# A Helical Minibinder on a DUF2911 Domain: Residue by Residue

The target is a DUF2911 domain-containing protein from Flavobacteriales.

Target sequence: MAIIDGAHIHIDYSSPRVRDRIIFGGLVGYNTVWQAGAHKATWIETSKDLLIGDKILPAGKYAFFTVPGKENWKVMFNSRWDQHGKDEYDEKENVVVLEVHSETLENVQEALTYEVEKIESDEGAISLTWERKKISIPFQVRTE

Starting binder sequence: RYEFLAPYLAPSVKEFRPDALAEQKERNPGISEDDLLYKFFRSAAEGAASYEGDEFADKLIEIIDALRRQ

Folding the sequences together gives this model.
Amino acid sequence: MAIIDGAHIHIDYSSPRVRDRIIFGGLVGYNTVWQAGAHKATWIETSKDLLIGDKILPAGKYAFFTVPGKENWKVMFNSRWDQHGKDEYDEKENVVVLEVHSETLENVQEALTYEVEKIESDEGAISLTWERKKISIPFQVRTE
Amino acid sequence: RYEFLAPYLAPSVKEFRPDALAEQKERNPGISEDDLLYKFFRSAAEGAASYEGDEFADKLIEIIDALRRQ
Repeated sequence: MAIIDGAHIHIDYSSPRVRDRIIFGGLVGYNTVWQAGAHKATWIETSKDLLIGDKILPAGKYAFFTVPGKENWKVMFNSRWDQHGKDEYDEKENVVVLEVHSETLENVQEALTYEVEKIESDEGAISLTWERKKISIPFQVRTE
Repeated sequence: RYEFLAPYLAPSVKEFRPDALAEQKERNPGISEDDLLYKFFRSAAEGAASYEGDEFADKLIEIIDALRRQ
């Protein structure tokens, strides 16, 4: 959990390990929906509205899904947070959808890891790192 | 050797192997091409459970492991 400009941000996820496998392009297919975790869906909760790109994510709890690409990933905040993995994923329930650039790392991140990073007093980023890929989703906390 | 299985792994191999294999060669200097292909196809077969179910993935893994032993 992290607090940015009074917004309480909590991320619940499973943290699988690479275990000398090929993750992106192998275990996790490119261009297919992935719950960005293991088995159970990842959810992200915020106590305040967040500005993500030009979209507002209202205060609440959201399932987090991704579509990994080689250089850009689609990420989705989905209102149906109480679901098992991606079994019942429905794009009609997406509240915010955006593309983010995937950074390629020099070293392998063995454990799938989410972080909430502070950038400015009212700005942060939700990052996901696994294997040799990192994505960051910048946001601004809304005061209204 | 394993490549005929690619259609059964379609989502996992849609961008079939060049980028992933390049990274794996860098991480494992001296790895044989057969060892690298095995690693790739075994990883993708494990991933098949996410969209085809555990039983399907287990059968793919069994086939891949059997081919490895030949």

Structures and outcomes alike are computed: each result below is a predicted change in binding, and none has been measured.

## Helices 2 and 3 around I22 and R21

With R27Q + F40L, the affinity of the binder for the target is predicted to stay about where it was. On binder helix 2, R27 pairs with target E131 and lies against target R132; Q27 keeps only the R132 contact. On helix 3, F40 rests on target I22, and L40 does the same. The likely reason for the small effect is that leucine is also hydrophobic and still covers I22, while the lost charge pair seems to matter little here. Neither mutation is carried forward, and the starting design remains the current lead.

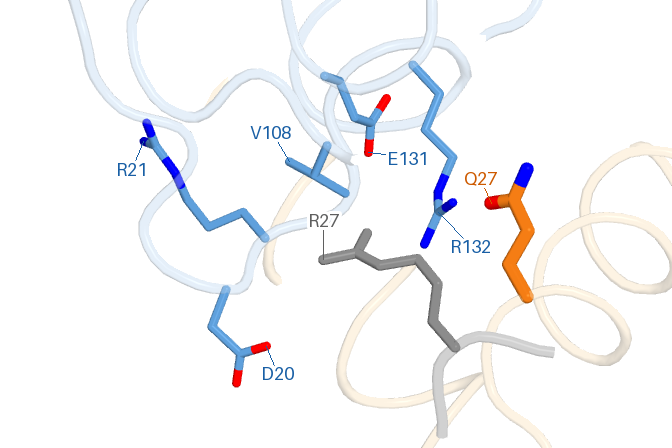
Close-up of R27Q, with the old side chain in gray, the new one in orange and target residues D20, R21, V108, E131 and R132 in blue. Here and below, any dashes link polar atoms that lie close in one sampled model; a bond that most other predictions lack is treated as absent in the text.

Checked in silico, the S12E + G47N variant looks like a large binder downgrade. In the current lead, S12 on helix 2 lightly touches target G29, and G47 on helix 3 lightly touches target L27. With both changed, the model no longer settles on a trustworthy placement of the binder. Both new side chains are bigger and more polar, which may crowd close-fitting surfaces, though the pair cannot show which one does the harm. The lead is unchanged.

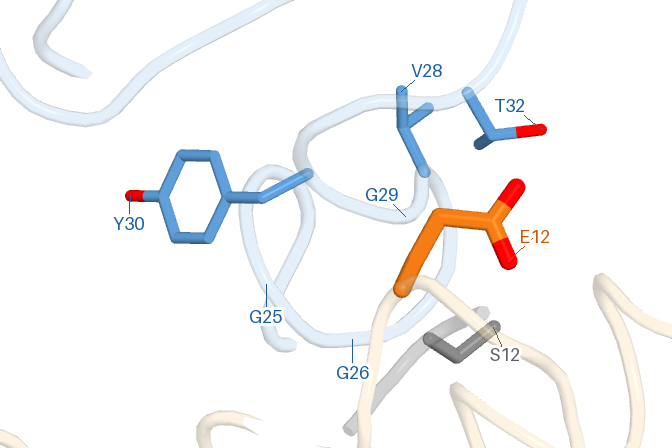
Close-up of S12E, laid onto the earlier design's pose, near target residues G25, G26, V28, G29, Y30 and T32.

The interaction made by the E23Y + E46Y variant is predicted to lose a great deal of strength against the current lead. E46, on helix 3, forms a salt bridge with target R21; E23, on helix 2, has only a slight contact with target R132. Two tyrosines replace two acids beside basic target residues, and the predicted docking becomes unreliable. Loss of negative charge is a plausible cause, but the two positions are not separated. The lead stands.

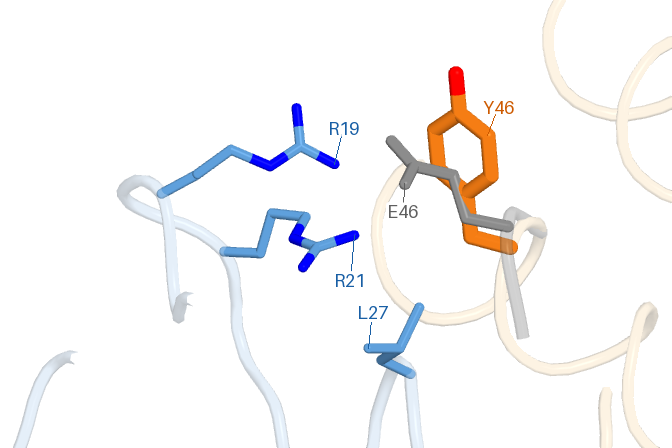
Close-up of E46Y, laid onto the earlier design's pose, near target residues R19, R21 and L27.

Applied to this binder, F40N + S43P is predicted to be strongly detrimental to binding the target. F40 covers target I22, and the side chain of S43 hydrogen-bonds to the backbone of that same residue. Asparagine is polar where F40 is greasy, and proline cannot make serine's side-chain hydrogen bond. Either loss could contribute to the binder no longer being placed with confidence. Both mutations are dropped.

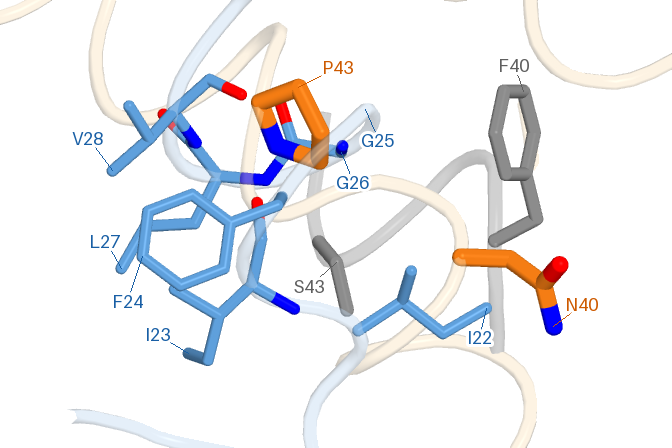
Close-up of F40N + S43P, laid onto the earlier design's pose, near target residues I22 to V28.

## The acidic contacts with R21 and K70

With E46P, the affinity of the binder for the target is predicted to fall sharply. This variant changes E46 alone, so the result belongs to that position. The salt bridge to target R21 cannot form with proline, which has no charge, and proline also tends to disrupt a helix. Either effect could explain why the predicted complex is no longer dependable; the variant does not tell them apart. E46 stays in the lead.

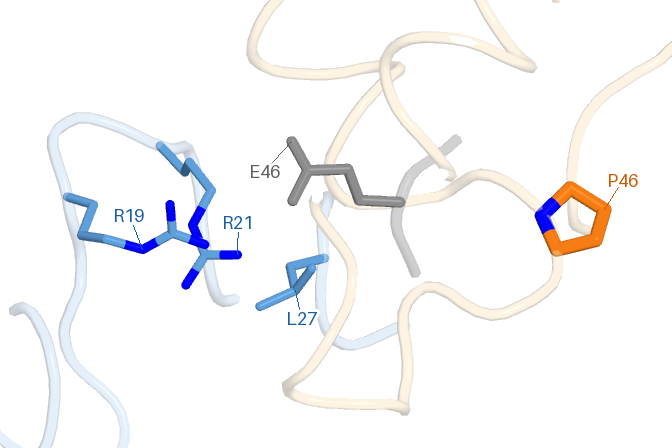
Close-up of E46P, laid onto the earlier design's pose, near target residues R19, R21 and L27.

Checked in silico, D19A + A44S looks like a large binder downgrade. D19, on helix 2, lies against target K70 and forms a salt bridge with it, while A44, on helix 3, grazes target G26 and L27. Alanine at 19 removes the negative charge facing K70, which probably hurts; serine at 44 is a modest change, but its share remains unknown. The model loses its confident placement, and the lead is kept.

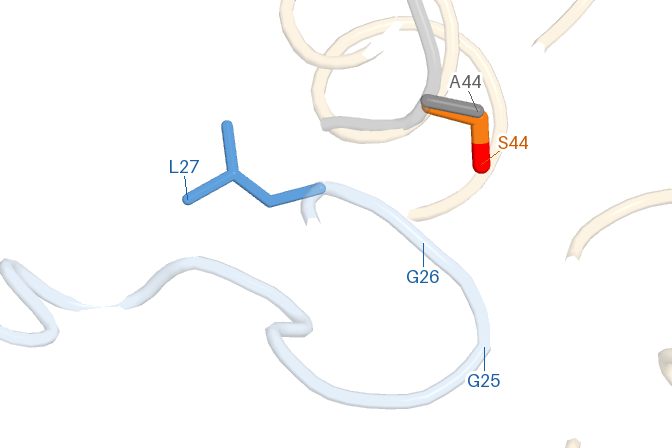
Close-up of A44S, laid onto the earlier design's pose, near target residues G25, G26 and L27.

The interaction made by the E15T + F40Y + S43W variant is predicted to be far weaker than that of the current lead. E15 has no steady contact with the target, but F40 and S43 both meet target I22. Tryptophan is much larger than serine and cannot reproduce its hydroxyl hydrogen bond to the I22 backbone, so S43W is a reasonable suspect, not a proven one. No dependable pose remains, and none of the three mutations is kept.

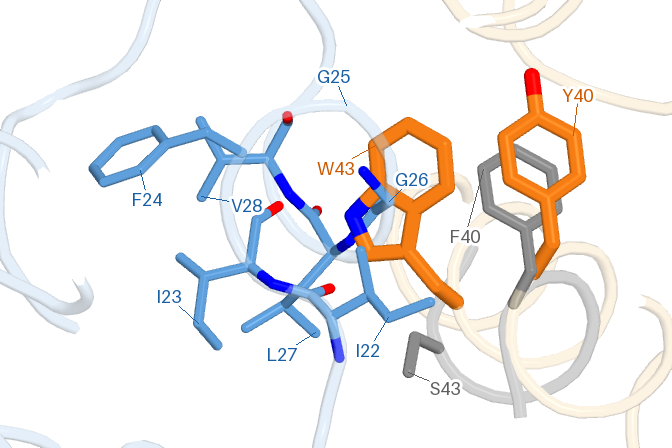
Close-up of S43W + F40Y, laid onto the earlier design's pose, near target residues I22 to V28.

## Helix 4, away from the target

Applied to this binder, D58E is predicted to be highly beneficial for binding the target. D58 sits on helix 4 and has no steady contact with the target, and E58 has none either. The negative charge is retained on a slightly longer side chain. The contacts do not explain so large a gain; an effect within the binder itself is possible but not shown. D58E is carried forward, and its variant becomes the current lead.

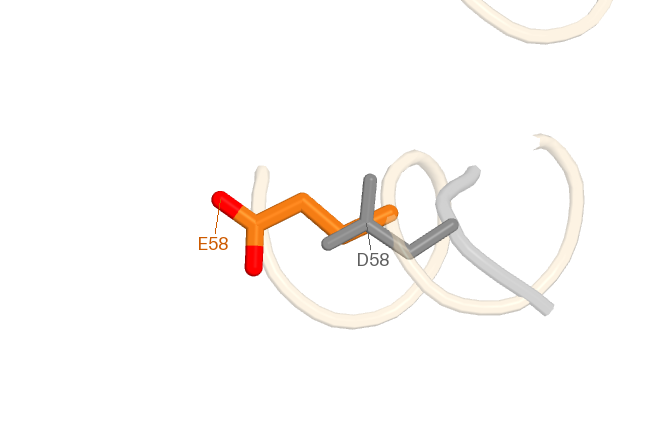
Close-up of D58E on helix 4, where no target residue is near enough to be drawn.

## Position 16, facing Y30 and K70

With F16M, the affinity of the binder for the target is predicted to fall. F16, on helix 2, lies against target Y30 and K70, and M16 touches the same two residues. S12 even gains a contact with target G29. The contact list therefore does not account for the decline, although the loss of an aromatic ring beside Y30 may play a part. F16 stays in the lead.

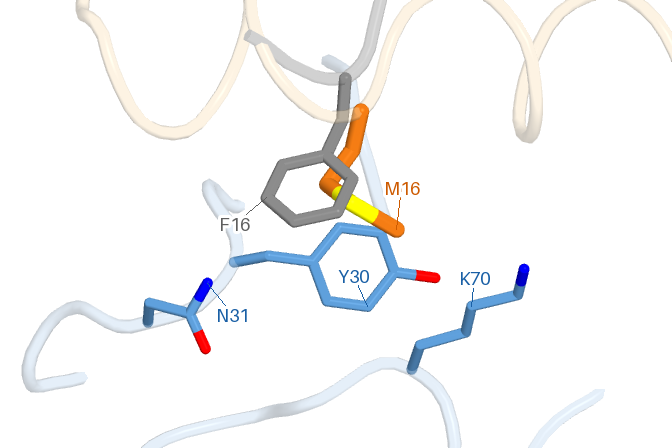
Close-up of F16M near target residues Y30, N31 and K70.

Checked in silico, F16D + Q24T + S50A looks like a binder upgrade. D16 still touches target Y30 and now forms a salt bridge with target K70. T24 keeps the contact with target I22, and A50 remains only lightly in touch with target K86. K39 gains a side-chain hydrogen bond to the backbone of target D20 while losing its looser contacts with D20 and R21. The new charge pair at K70 is the most obvious candidate for the gain, but the three mutations are not tested apart. All three are carried forward alongside D58E.

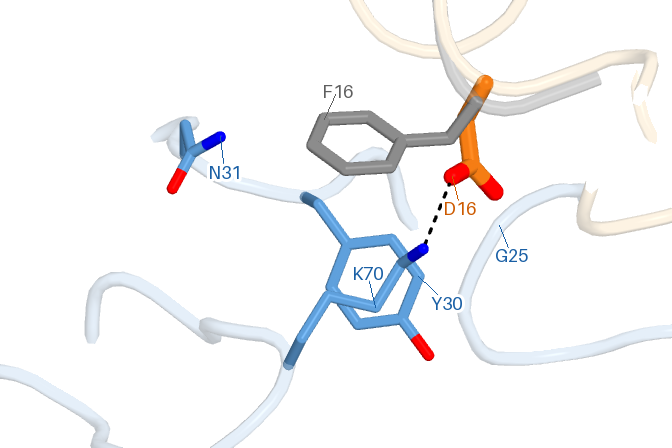
Close-up of F16D near target residues G25, Y30, N31 and K70.

The interaction made by the D16L variant is predicted to lose much strength against the current lead. L16 still touches target Y30 but gives up the salt bridge with target K70. S12 also loses its hydrogen bond to target T32, while D19 gains contact with K70 and R27 pairs with target E131. Those gains evidently do not compensate in the prediction. An uncharged side chain cannot pair with the lysine, a likely reason for the drop. D16 is retained.

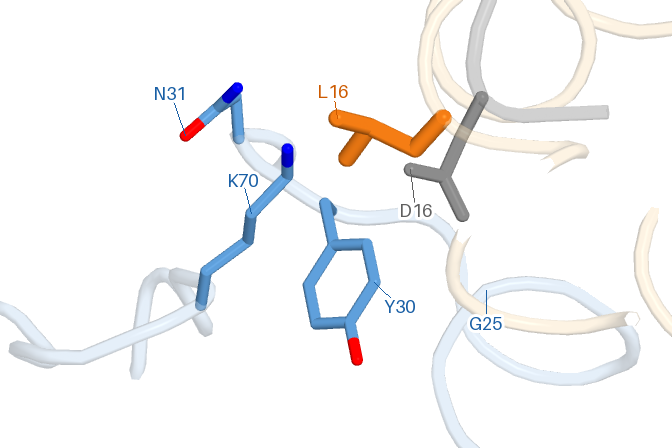
Close-up of D16L near target residues G25, Y30, N31 and K70.

Applied to this binder, D16E is predicted to be strongly detrimental to binding the target. Yet E16 keeps both the contact with target Y30 and the salt bridge with target K70. Charge alone is therefore not enough in this model. Glutamate is longer than aspartate, so a poorer fit is possible, but the listed contacts do not reveal one. The lead keeps D16.

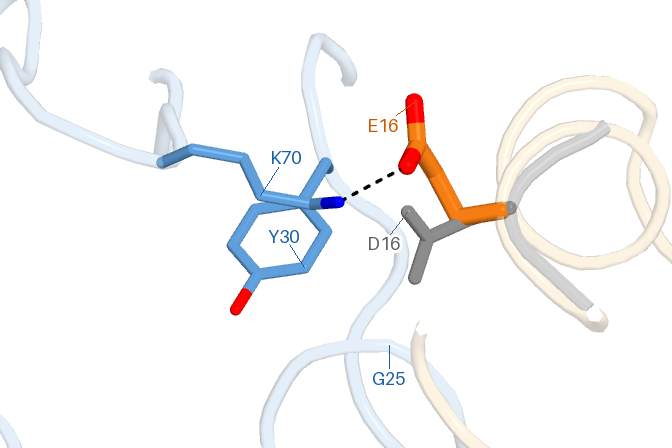
Close-up of D16E near target residues G25, Y30 and K70.

## The helix 2 and helix 3 backbones near the glycine loop

With K14P, the affinity of the binder for the target is predicted to drop steeply. K14 lies on helix 2 and has no steady contact with the target, so no direct interaction is being removed. Proline fits poorly inside a helix, and a disturbed helix 2 could misplace neighbors such as S12 and D16. That would fit the loss of a confident pose. K14 is kept.

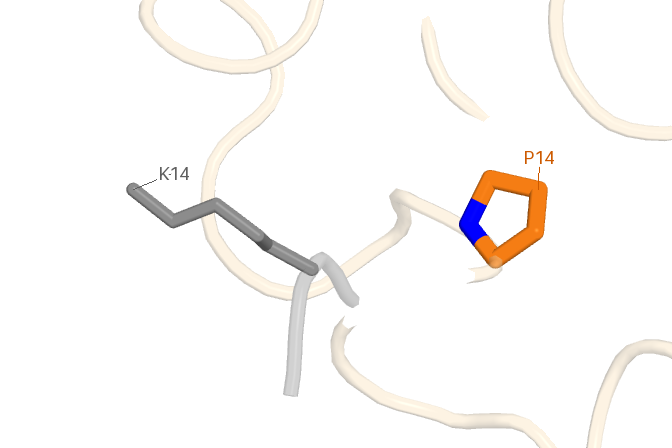
Close-up of K14P, laid onto the earlier design's pose, where no target residue is near enough to be drawn.

Checked in silico, the V13T + E46I variant looks like a large binder downgrade. V13 lightly touches target G25, G26 and G29; E46 holds its salt bridge with target R21. Isoleucine cannot make that charge pair, the likelier source of trouble, though V13T may contribute. The binder's placement becomes uncertain, and both mutations are left out.

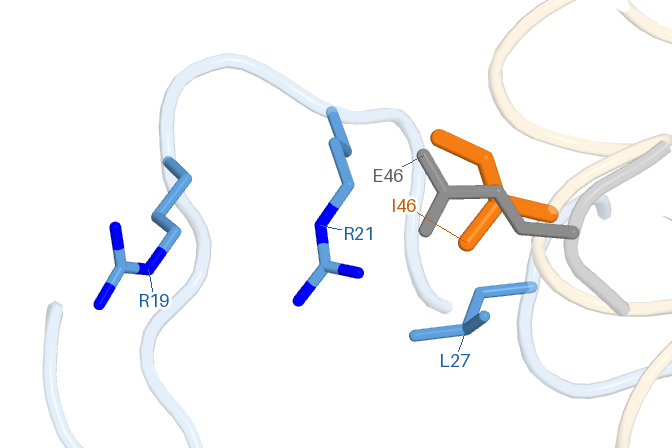
Close-up of E46I near target residues R19, R21 and L27.

The interaction made by the S12H + E46D + G47I variant is predicted to be far weaker than the current lead's. S12 now hydrogen-bonds through its side chain to the backbone of target Y30 and also to target T32. E46 pairs with target R21, and G47 sits lightly by target L27. Aspartate preserves the charge at 46, so the bulkier side chains at 12 and 47 may matter more, but the combination leaves this open. The pose is no longer reliable, and the lead stands.

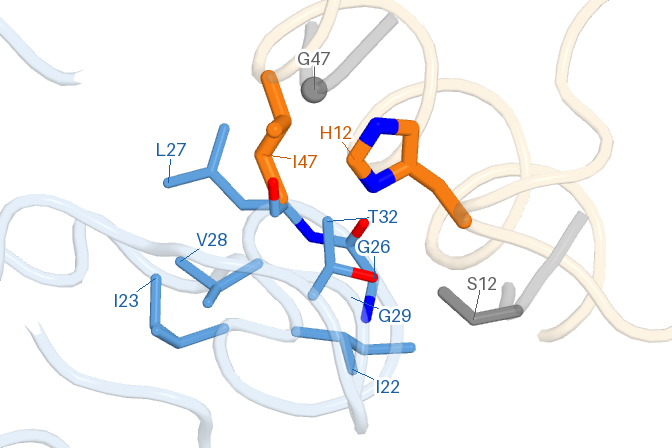
Close-up of S12H + G47I, laid onto the earlier design's pose, near target residues I22, I23, G26, L27, V28, G29 and T32.

Applied to this binder, G47W is predicted to be strongly detrimental to binding the target. Here position 47 is changed alone. Glycine makes only a light contact with target L27, whereas tryptophan brings the largest natural side chain to the same spot. Crowding is the simplest inference for the loss of a credible pose. G47 remains.

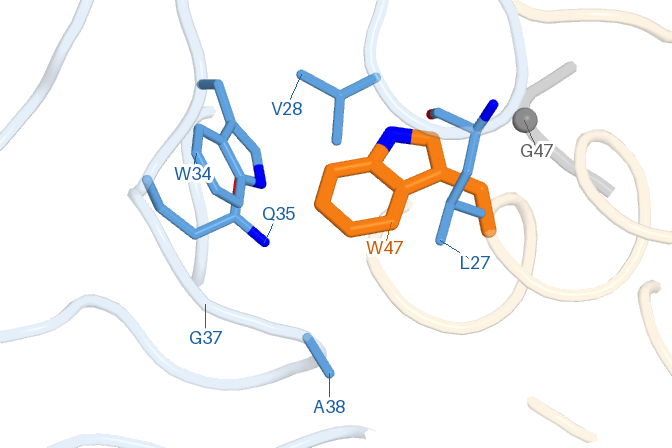
Close-up of G47W near target residues L27, V28, W34, Q35, G37 and A38.

With D16N + F40K + Y51E, the affinity of the binder for the target is predicted to fall heavily. D16 bridges to target K70, F40 covers target I22, and Y51 on helix 3 touches and hydrogen-bonds to target T32. The variant removes a negative charge, places a positive one over a hydrophobic residue and replaces an aromatic ring with an acid. Any of these could undermine the docking, and the test cannot rank them. The lead is unchanged.

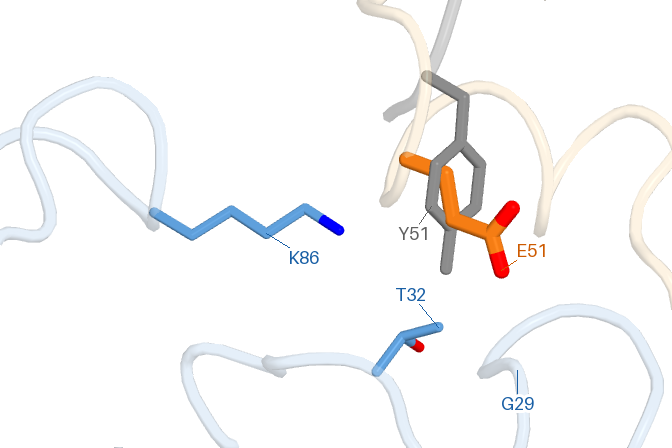
Close-up of Y51E near target residues G29, T32 and K86.

Checked in silico, D19T + E46H + G47A looks like a large binder downgrade. D19 and E46 supply salt bridges to target K70 and R21, and G47 lies close to target L27. Threonine and histidine do not provide the lost negative charges, a probable reason for the failure to find a confident pose. Alanine at 47 is a small change whose effect is hidden by the other two. None is adopted.

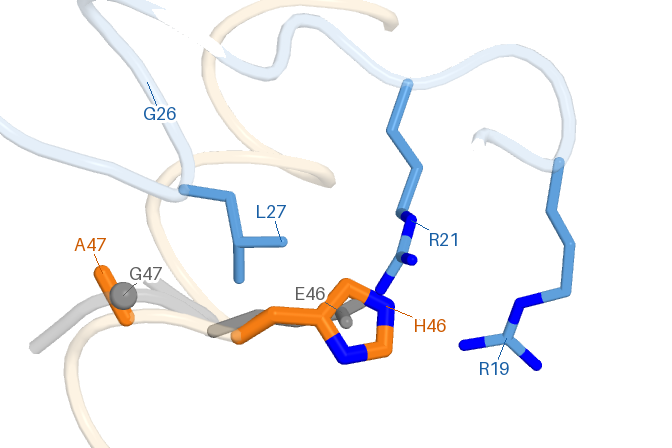
Close-up of E46H + G47A near target residues R19, R21, G26 and L27.

## Helix 4 and its outward positions

The interaction made by the F56R + L60M variant is predicted to gain strength over the current lead. Both positions are on helix 4, and neither has a steady target contact before or after the change. The contacts offer no explanation, and the two mutations are not separated. Both are carried forward.

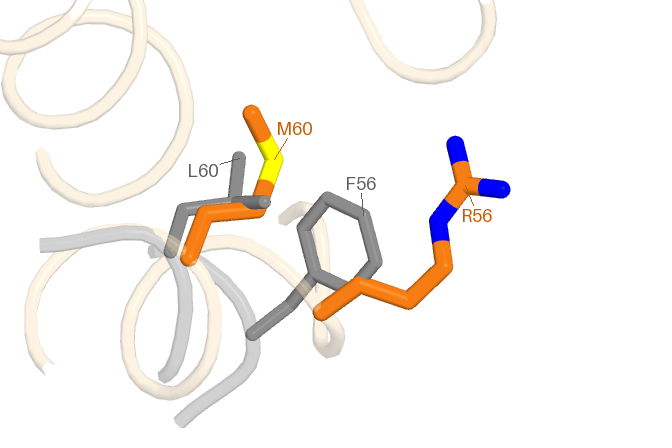
Close-up of F56R + L60M on helix 4, where no target residue is near enough to be drawn.

This last variant is the overall best, combining F16D, Q24T, S50A, F56R, D58E and L60M. Its predicted binding is far stronger than that of the starting design, and its modelled interface is confident.

Final binder sequence: RYEFLAPYLAPSVKEDRPDALAETKERNPGISEDDLLYKFFRSAAEGAAAYEGDERAEKMIEIIDALRRQ

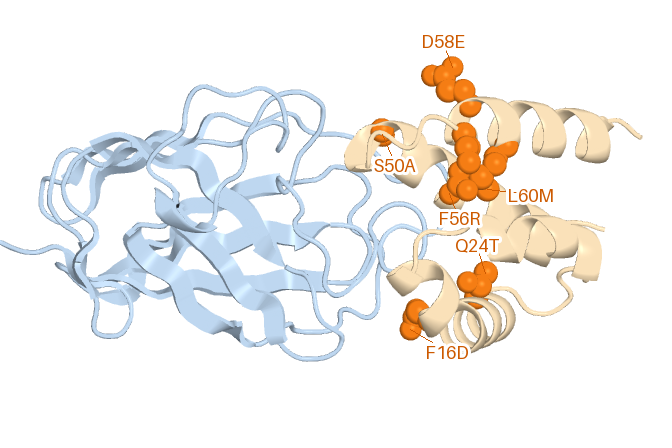
The whole final complex, with the target in pale blue, the binder in pale orange and the side chains that differ from the start as orange spheres.

## What this target wants from a binder

The predictions favor acidic side chains facing the target's basic residues. In the final model, D16 and D19 pair with K70, E46 with R19 and R21, and E52 with K86. At position 16, aspartate is favored over both leucine and glutamate in single changes, so length appears to matter as well as charge. At 46, proline is clearly disfavored; other replacements also fare badly, but only in combinations.

Around I22, the predictions favor a hydrophobic residue at 40, where leucine seems tolerated, and a small hydrogen-bonding serine at 43. K39 complements target D20, although it is never varied. S12 bonds to Y30 and T32, and Y51 lies against L27, W34 and Q35 and bonds to the G37 backbone; replacements at both fail only alongside other mutations.

Best avoided are tryptophan at 47 and proline at 14 or 46. Bulk at 12 and loss of acid at 19 are also suspect, with less certainty. Finally, helix 4 deserves attention even without touching the target: D58E alone brings a large predicted gain that the contacts cannot explain.